How does a small helical protein hold on to a surface that mixes greasy patches with charged and polar groups? Nonpolar side chains gain from being covered, while polar ones give up water at a cost unless they find a partner. That is the problem posed by this site on a transglycosylase SLT domain-containing protein from a Verrucomicrobiota bacterium.

The target sequence, which may be one domain of the protein: MAQKNFGKQIAAAVEGTHYSVDHIYGIACQETAYFWLRLIDKLSAEDVCARCVLDASGDAPNTTRKAFPTDTKAFRNEYGNERTDPLIEEEANKTRVLRGYSRKNWVYKGYGLFQYDLQFIRVDPDFFFQKQWYCFDACLERVMRELRGTWARHGNIFEAIRAYNGAGHRAAVYAQNESRIRALPET

The starting design, a 66-residue minibinder: MEEEIFKLMVQYAKLAFEGKVGDPKEIVKKANKFISELQKKEMNDFEKNLLEILISIRDHLEEILS

Backbone model:
């Protein structure tokens, strides 16, 4: 299998925290392996990160989403066509085509290897509009920030990781996306 | 069992990203064990998600090993 060489950046990022490199590798697997698993030997490290534009919650049939944006219409109403259309056509639909799915008029809600959620766009707009999730280090910085907040609430590594995966920012999205999107075509 | 499944996912991700960690045959063996154990119980949504990840890991590594 071709190496992506994330190990040094991961080791540096966890230094001085309550988290180990293993926590970061495990979260990457839980968040995005269903997408990159069969593509990992065909994609560069940047392309793995870039194509992790996933999560059809709020738009795909039988999905719900409470966090902004609740659906693509809500996002387009706030940010306009010039900012919405590239996230659909240049990002979400590139991922859909790679997965063998038809194109849709949907903004996806998870960005990068660790699925930084679009709900943060109001306070972190450049991450999304400047395609910062293409860069592994930018993705890593965001997941480490979220994990530090999770540690403050729980004080136990495995409970913090479980809470991170089960917290509102990911829990409903994971259950719906992984069950439906990986198992069923979206046609 | 959740902690052991997480450790297996770590082994898989290290193999997938770095290319040097773990034995694919051992990962497949552990994945099959946990798949069997999960399928014997009523699963909540989190456990159903873990099952799907395990199956994907197992299938990927079996393709590589074949």

Every structure and effect described here is predicted, and nothing comes from a binding measurement. The binder meets the target mainly through its first and third helices. Each candidate makes replacements in the incumbent, the best design so far, and is compared with it.

What happens with V10N and K20T together? Predicted affinity is far lower. The binder's Val10, in helix 1, rests against the target's Asp22, while its loop residue Lys20 has no lasting contact. The candidate cannot be placed with confidence. Losing valine's nonpolar surface may matter, and asparagine is a poor helix former, but the two replacements cannot be separated.

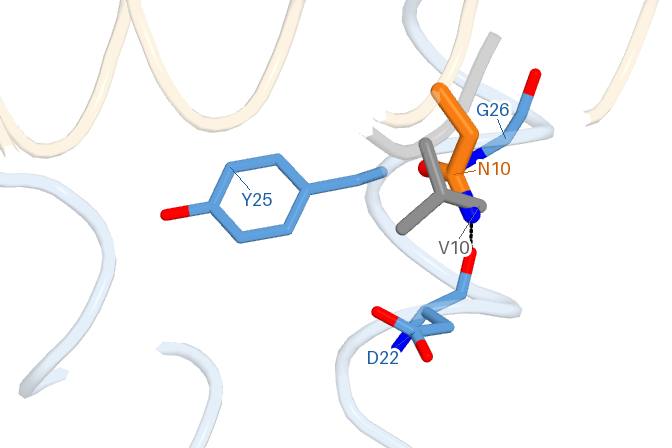
V10N beside the target's Asp22, Tyr25 and Gly26, with the old side chain gray, the new one orange and target residues blue. These views use one predicted model apiece and draw its polar contacts as dashes; the text follows the consensus of the predictions, so the two can differ.

How does M9F, in helix 1, fare? It is predicted to strengthen binding, and becomes the incumbent. Methionine and phenylalanine both lie against the target's Cys29 and Gln30, so the partners are unchanged. A flat, rigid ring plausibly fits this patch better than a flexible chain.

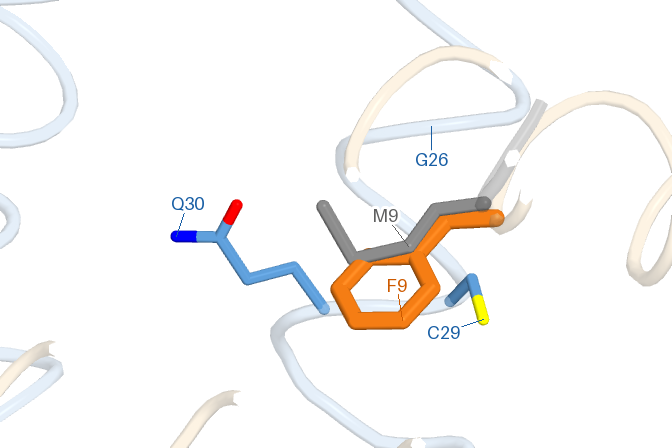
M9F with the target's Gly26, Cys29 and Gln30.

What about F9W combined with E52L? The candidate scores far below the incumbent, with no reliable bound arrangement. Tryptophan may be too bulky for the spot that Phe9 occupies on the target's Cys29 and Gln30. The binder's Glu52, in helix 3, has no steady partner in the incumbent, though removing its charge could also contribute.

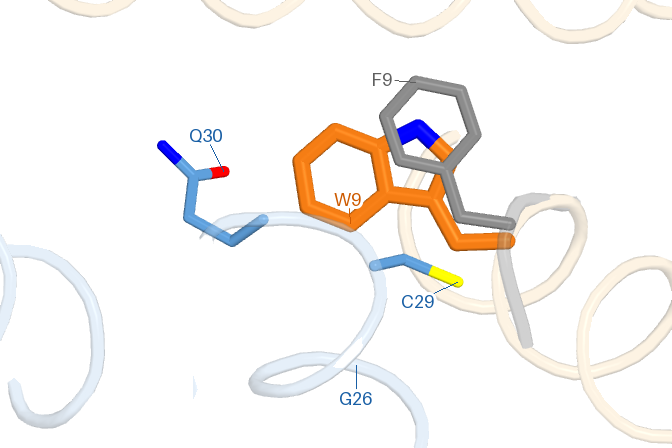
F9W with the target's Gly26, Cys29 and Gln30.

What does I57T do in helix 3? By the model, the candidate is much less likely to bind, and its placement is uncertain. The binder's Ile57 only grazes the target's Cys29 and Leu37, so direct contact explains little. A smaller, polar side chain may disturb the binder's own nonpolar packing.

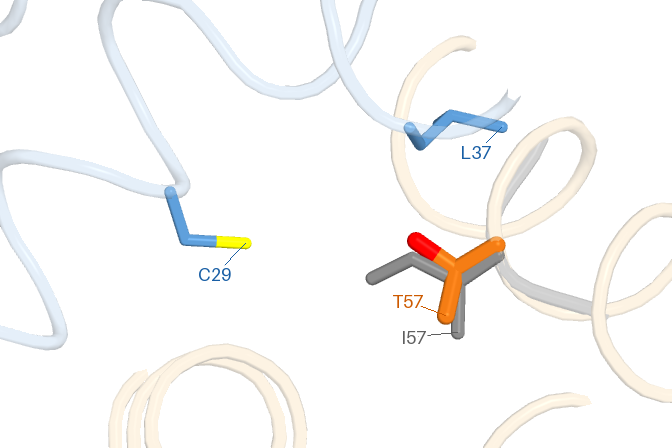
I57T, laid onto the earlier design's pose, with the target's Cys29 and Leu37.

How do two leucines, F46L and I57L, compare? They are predicted to weaken binding greatly. In helix 3, Phe46 brushes the target's Gln30 and Ala172; Leu46 brushes Val173 instead, and Leu57 has no steady contact. The binder shifts, bringing its Ile53 against the target's Tyr34 and Leu37, while helix 1 loses contacts with Asp22, His23 and Gln30. Side-chain shape seems to matter at one or both positions.

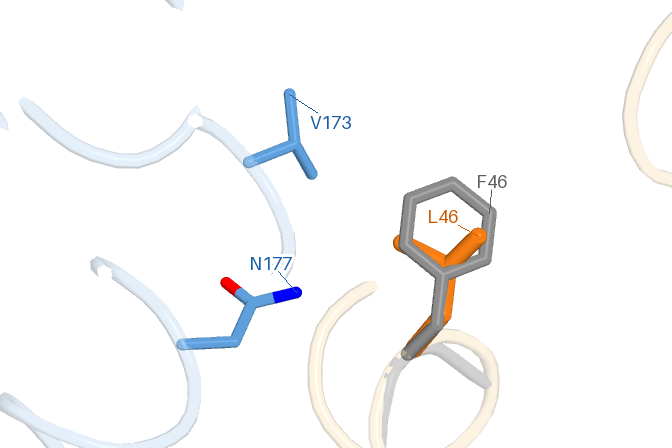
F46L, with the old binder laid onto the new pose, beside the target's Val173 and Asn177.

What does the added hydroxyl of F9Y do? Predicted affinity falls steeply. The binder's Tyr9 keeps the target's Cys29 but loses Gln30, and the binder's Phe6 comes off the target's His23. The patch probably offers neither room nor a partner for a polar tip on the ring.

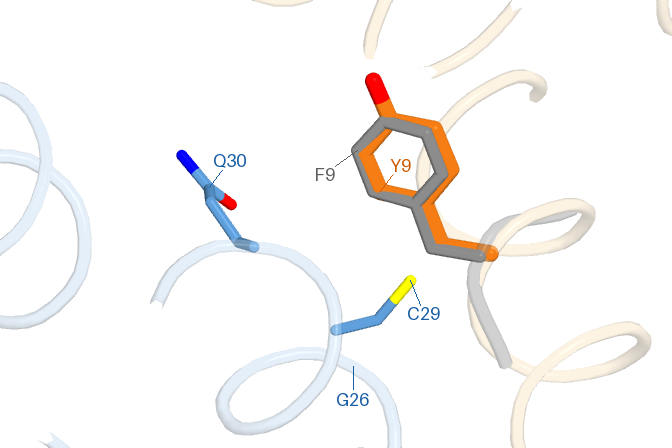
F9Y with the target's Gly26, Cys29 and Gln30.

Where do E3D and I53F leave the design? It scores below the incumbent. In helix 1, Glu3 lies against the target's Phe158, a contact the shorter Asp3 lacks. In helix 3, Phe53 meets the target's Tyr34, whereas isoleucine met Gln30. The binder's Phe6 and Phe9 also lose contacts, and its Glu63 loses a salt bridge to the target's Arg38. Either replacement could be responsible.

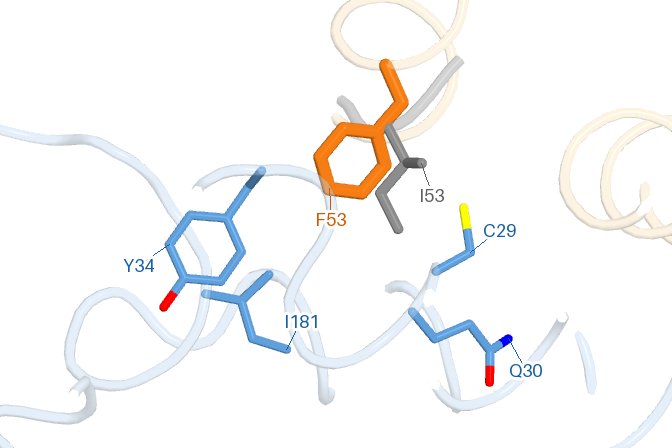
I53F with the target's Cys29, Gln30, Tyr34 and Ile181.

How does K14R, in helix 1, turn out? It is predicted to weaken binding sharply. Like lysine, arginine forms a salt bridge with the target's Asp22 and lies against Tyr25. Further along, however, the binder's Phe17 loses the target's Ala28, and its Glu18 loses hydrogen bonds to the target's Gln3 and Phe6. The larger charged group may unsettle these neighbors.

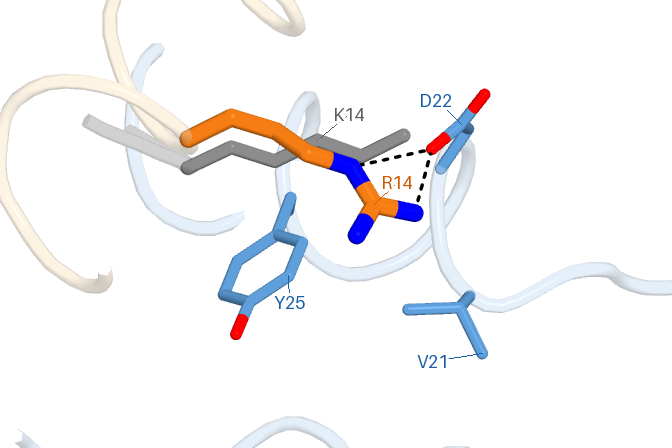
K14R with the target's Val21, Asp22 and Tyr25.

What comes of E52D and H60K, both in helix 3? The candidate is far less likely to bind, by the model. The binder's His60 lies on the target's Leu37 and hydrogen-bonds to its backbone. Lys60 instead forms a salt bridge with the target's Asp41, while Asp52, replacing an unpartnered glutamate, skims Arg38. The binder moves, and helix 1 loses contacts with the target's His23, Gly26 and Gln30. The new ion pair apparently cannot compensate.

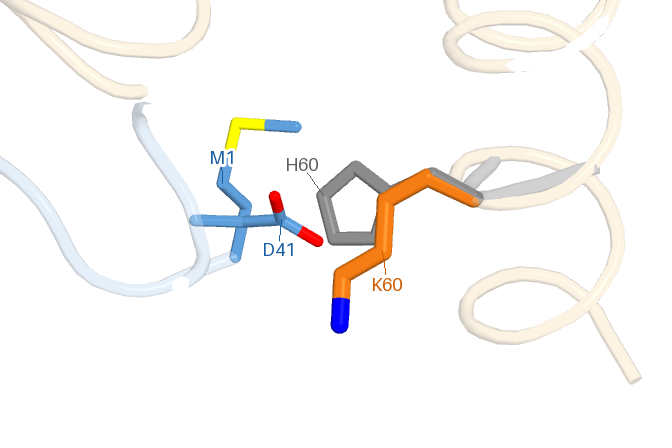
H60K, with the old binder laid onto the new pose, beside the target's Met1 and Asp41.

And D45W with F46Y, near the start of helix 3? Predicted affinity is higher, and both enter the incumbent. Where Phe46 made only glancing contacts, Tyr46 hydrogen-bonds to the target's Gln30 and lies against Arg162. Asp45 grazed the target's Gln176, and Trp45 has no steady contact here. The binder's Phe6 also gains the target's Phe158. A hydroxyl with a partner is an appealing explanation, though this pair does not isolate it.

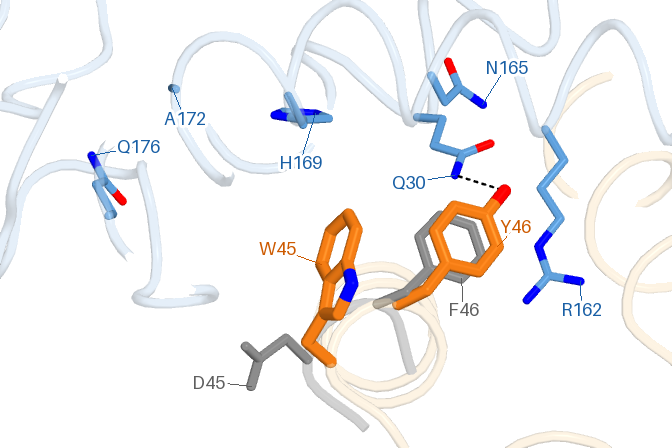
F46Y and D45W with the target's Gln30, Arg162, Asn165, His169, Ala172 and Gln176.

What is the effect of E3R and E18H in helix 1? The candidate scores about level with the incumbent, which stays. Arg3 lies on the target's Phe158 as glutamate does. His18 keeps a hydrogen bond and packing with the target's Tyr25, but drops Glu18's contacts with the target's Gln3, Asn5, Phe6 and Gly7. The binder's Phe17 also loses contacts. These losses do not explain the level result, and the replacements might offset each other.

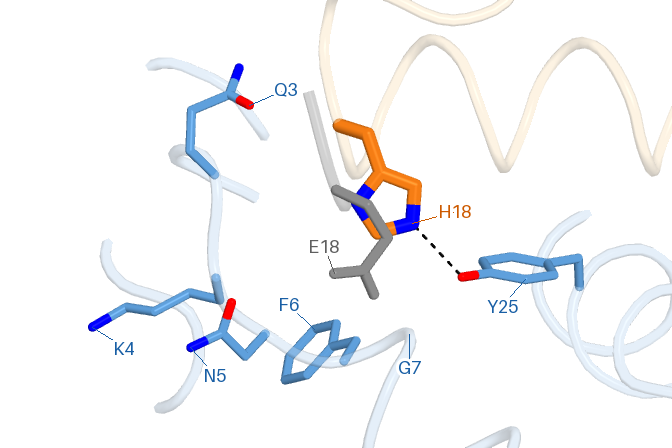
E18H with the target's Gln3, Lys4, Asn5, Phe6, Gly7 and Tyr25.

How does Y46H perform? Predicted affinity is much lower. The binder's His46 hardly reaches the target's Gln30, losing both tyrosine's hydrogen bond and its contact with Arg162. Histidine can form hydrogen bonds, but it is probably too short to make this one.

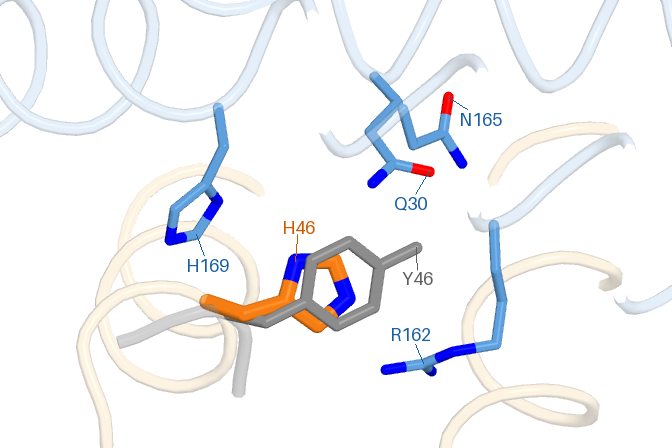
Y46H with the target's Gln30, Arg162, Asn165 and His169.

What follows from F9M and I57D? The candidate scores far below the incumbent and has no dependable pose. Phe9's ring leaves the target's Cys29 and Gln30, and a charge replaces Ile57 near Cys29 and Leu37. Since the starting design binds with Met9 in the model, and threonine at 57 alone is very costly, aspartate is the likelier main cause.

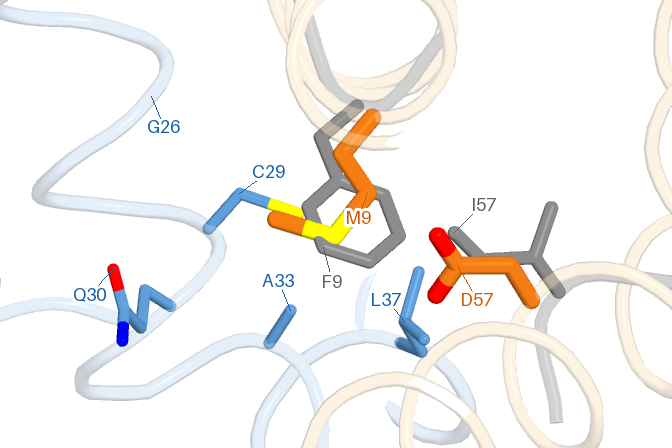
F9M and I57D with the target's Gly26, Cys29, Gln30, Ala33 and Leu37.

What do N44D and S56A bring? They are predicted to strengthen binding, and both are carried forward. The binder's loop residue Asn44 only skims the target's Arg162, whereas Asp44 forms a salt bridge with it. In helix 3, Ala56 touches the target's Leu37 as lightly as serine did. The binder's Leu50 gains the target's Gln30, while its Phe6 loses Phe158. Charge pairing and alanine's preference for helices could both contribute.

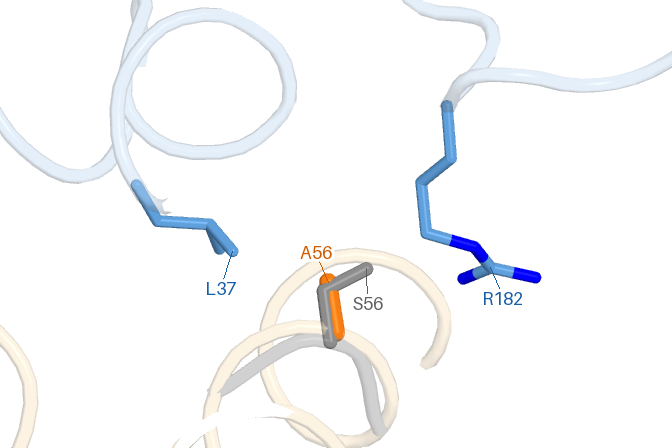
S56A with the target's Leu37 and Arg182.

What does H60D change? The model makes binding far less likely. The binder's His60 now lies against the target's Leu37 and Arg38; aspartate keeps only Leu37, and the binder's Leu50 loses Gln30. Despite the nearby arginine, no salt bridge appears, which suggests that the ring's size and shape matter more than an opposite charge.

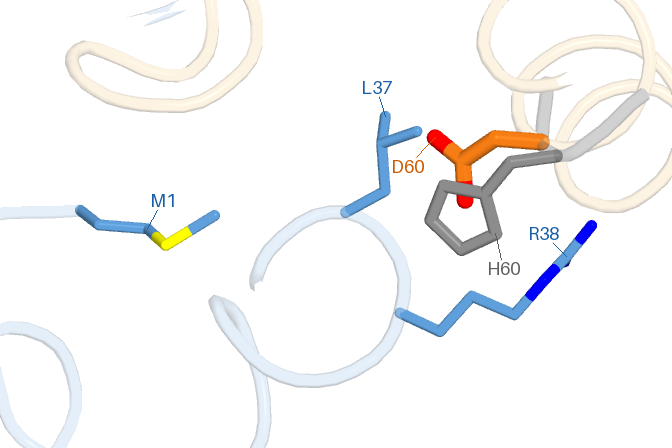
H60D with the target's Met1, Leu37 and Arg38.

How about trimming two side chains with K14A and Y46F? Predicted affinity drops a long way. Ala14 gives up lysine's salt bridge to the target's Asp22 and its contact with Tyr25. Phe46 cannot hydrogen-bond to the target's Gln30, and only brushes it, Arg162 and Asn165. Two polar links vanish together, so their shares are unknown.

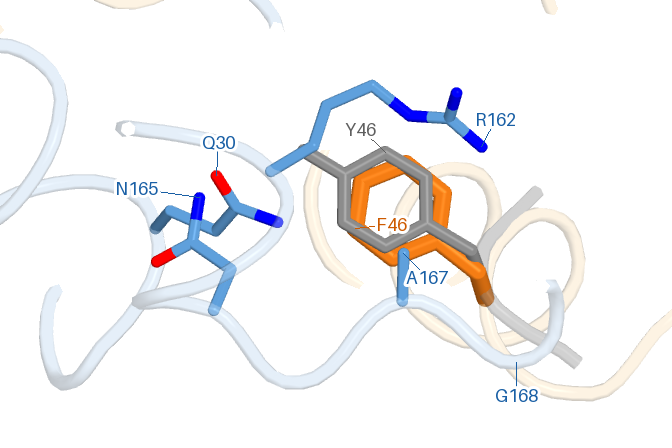
Y46F with the target's Gln30, Arg162, Asn165, Ala167 and Gly168.

What happens with E3A? It is predicted to weaken binding greatly. Alanine loses Glu3's contact with the target's Phe158. Elsewhere, the binder gains contacts with the target's Lys4 and Leu37 but loses others with Ile27, Gln30 and Arg38. Since aspartate also misses Phe158 and arginine reaches it, length probably matters more than charge.

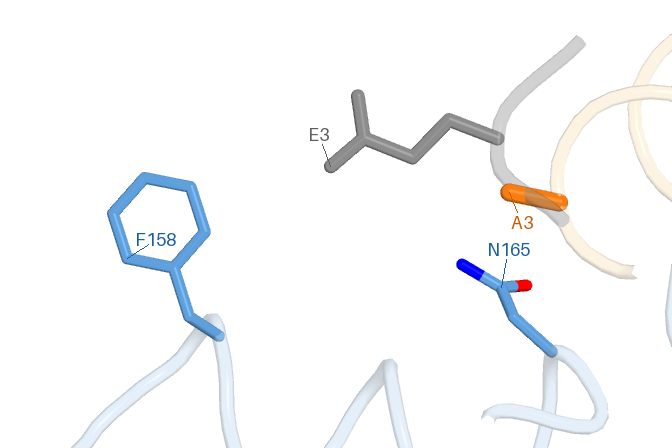
E3A with the target's Phe158 and Asn165.

How does the branched chain of F9I fare? It scores far below the incumbent. The binder's Ile9 keeps the target's Cys29 but not Gln30. Despite gains at the target's Phe158 and Asn165, helix 1 loses contacts with Ile27 and Tyr25 and a backbone hydrogen bond to Lys4. Nonpolar character alone seems insufficient without the right reach and shape.

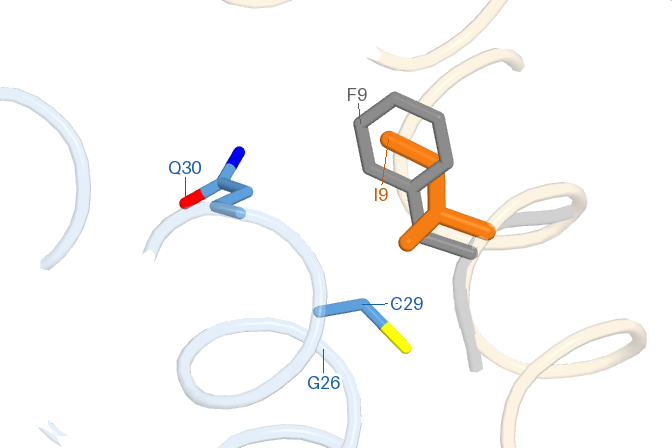
F9I with the target's Gly26, Cys29 and Gln30.

The best design overall therefore carries M9F, N44D, D45W, F46Y and S56A. It scores far above the start, with a confidently predicted interface in which its Trp45 now rests on the target's His169.

Its sequence: MEEEIFKLFVQYAKLAFEGKVGDPKEIVKKANKFISELQKKEMDWYEKNLLEILIAIRDHLEEILS

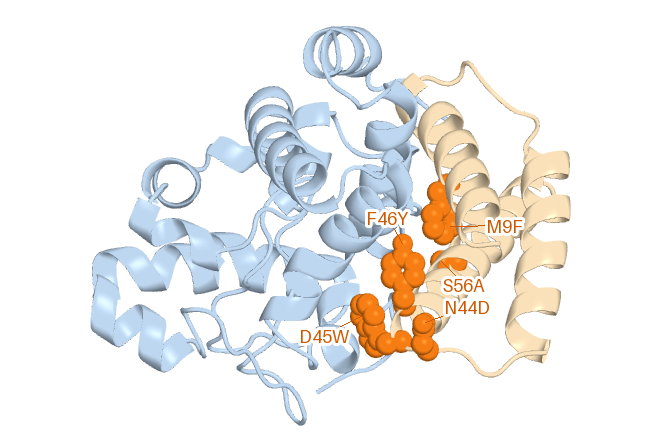
The final complex, with the target pale blue, the binder pale orange and side chains that differ from the start as orange spheres.

So what does this target want? The predictions favor an aromatic face on helix 1: Phe9 on the target's Cys29 and Gln30, Phe6 on His23 and Ile27, and Tyr12 and Phe17 on Trp36, though only position 9 among these is varied. They favor a long side chain at binder position 3 to reach the target's Phe158, and lysine at 14 to pair with Asp22. Further along the binder, they favor an acid at 44 for the target's Arg162, tyrosine at 46 for Gln30, isoleucine at 57 and histidine at 60 against Leu37 and Arg38, with the support for Asp44 coming only from a paired replacement.

They disfavor a hydroxyl or branched chain at binder position 9, short side chains at 3, arginine at 14, a shorter ring at 46, polar residues at 57 and aspartate at 60. Polar groups appear most useful where they reach a partner without displacing helix 1.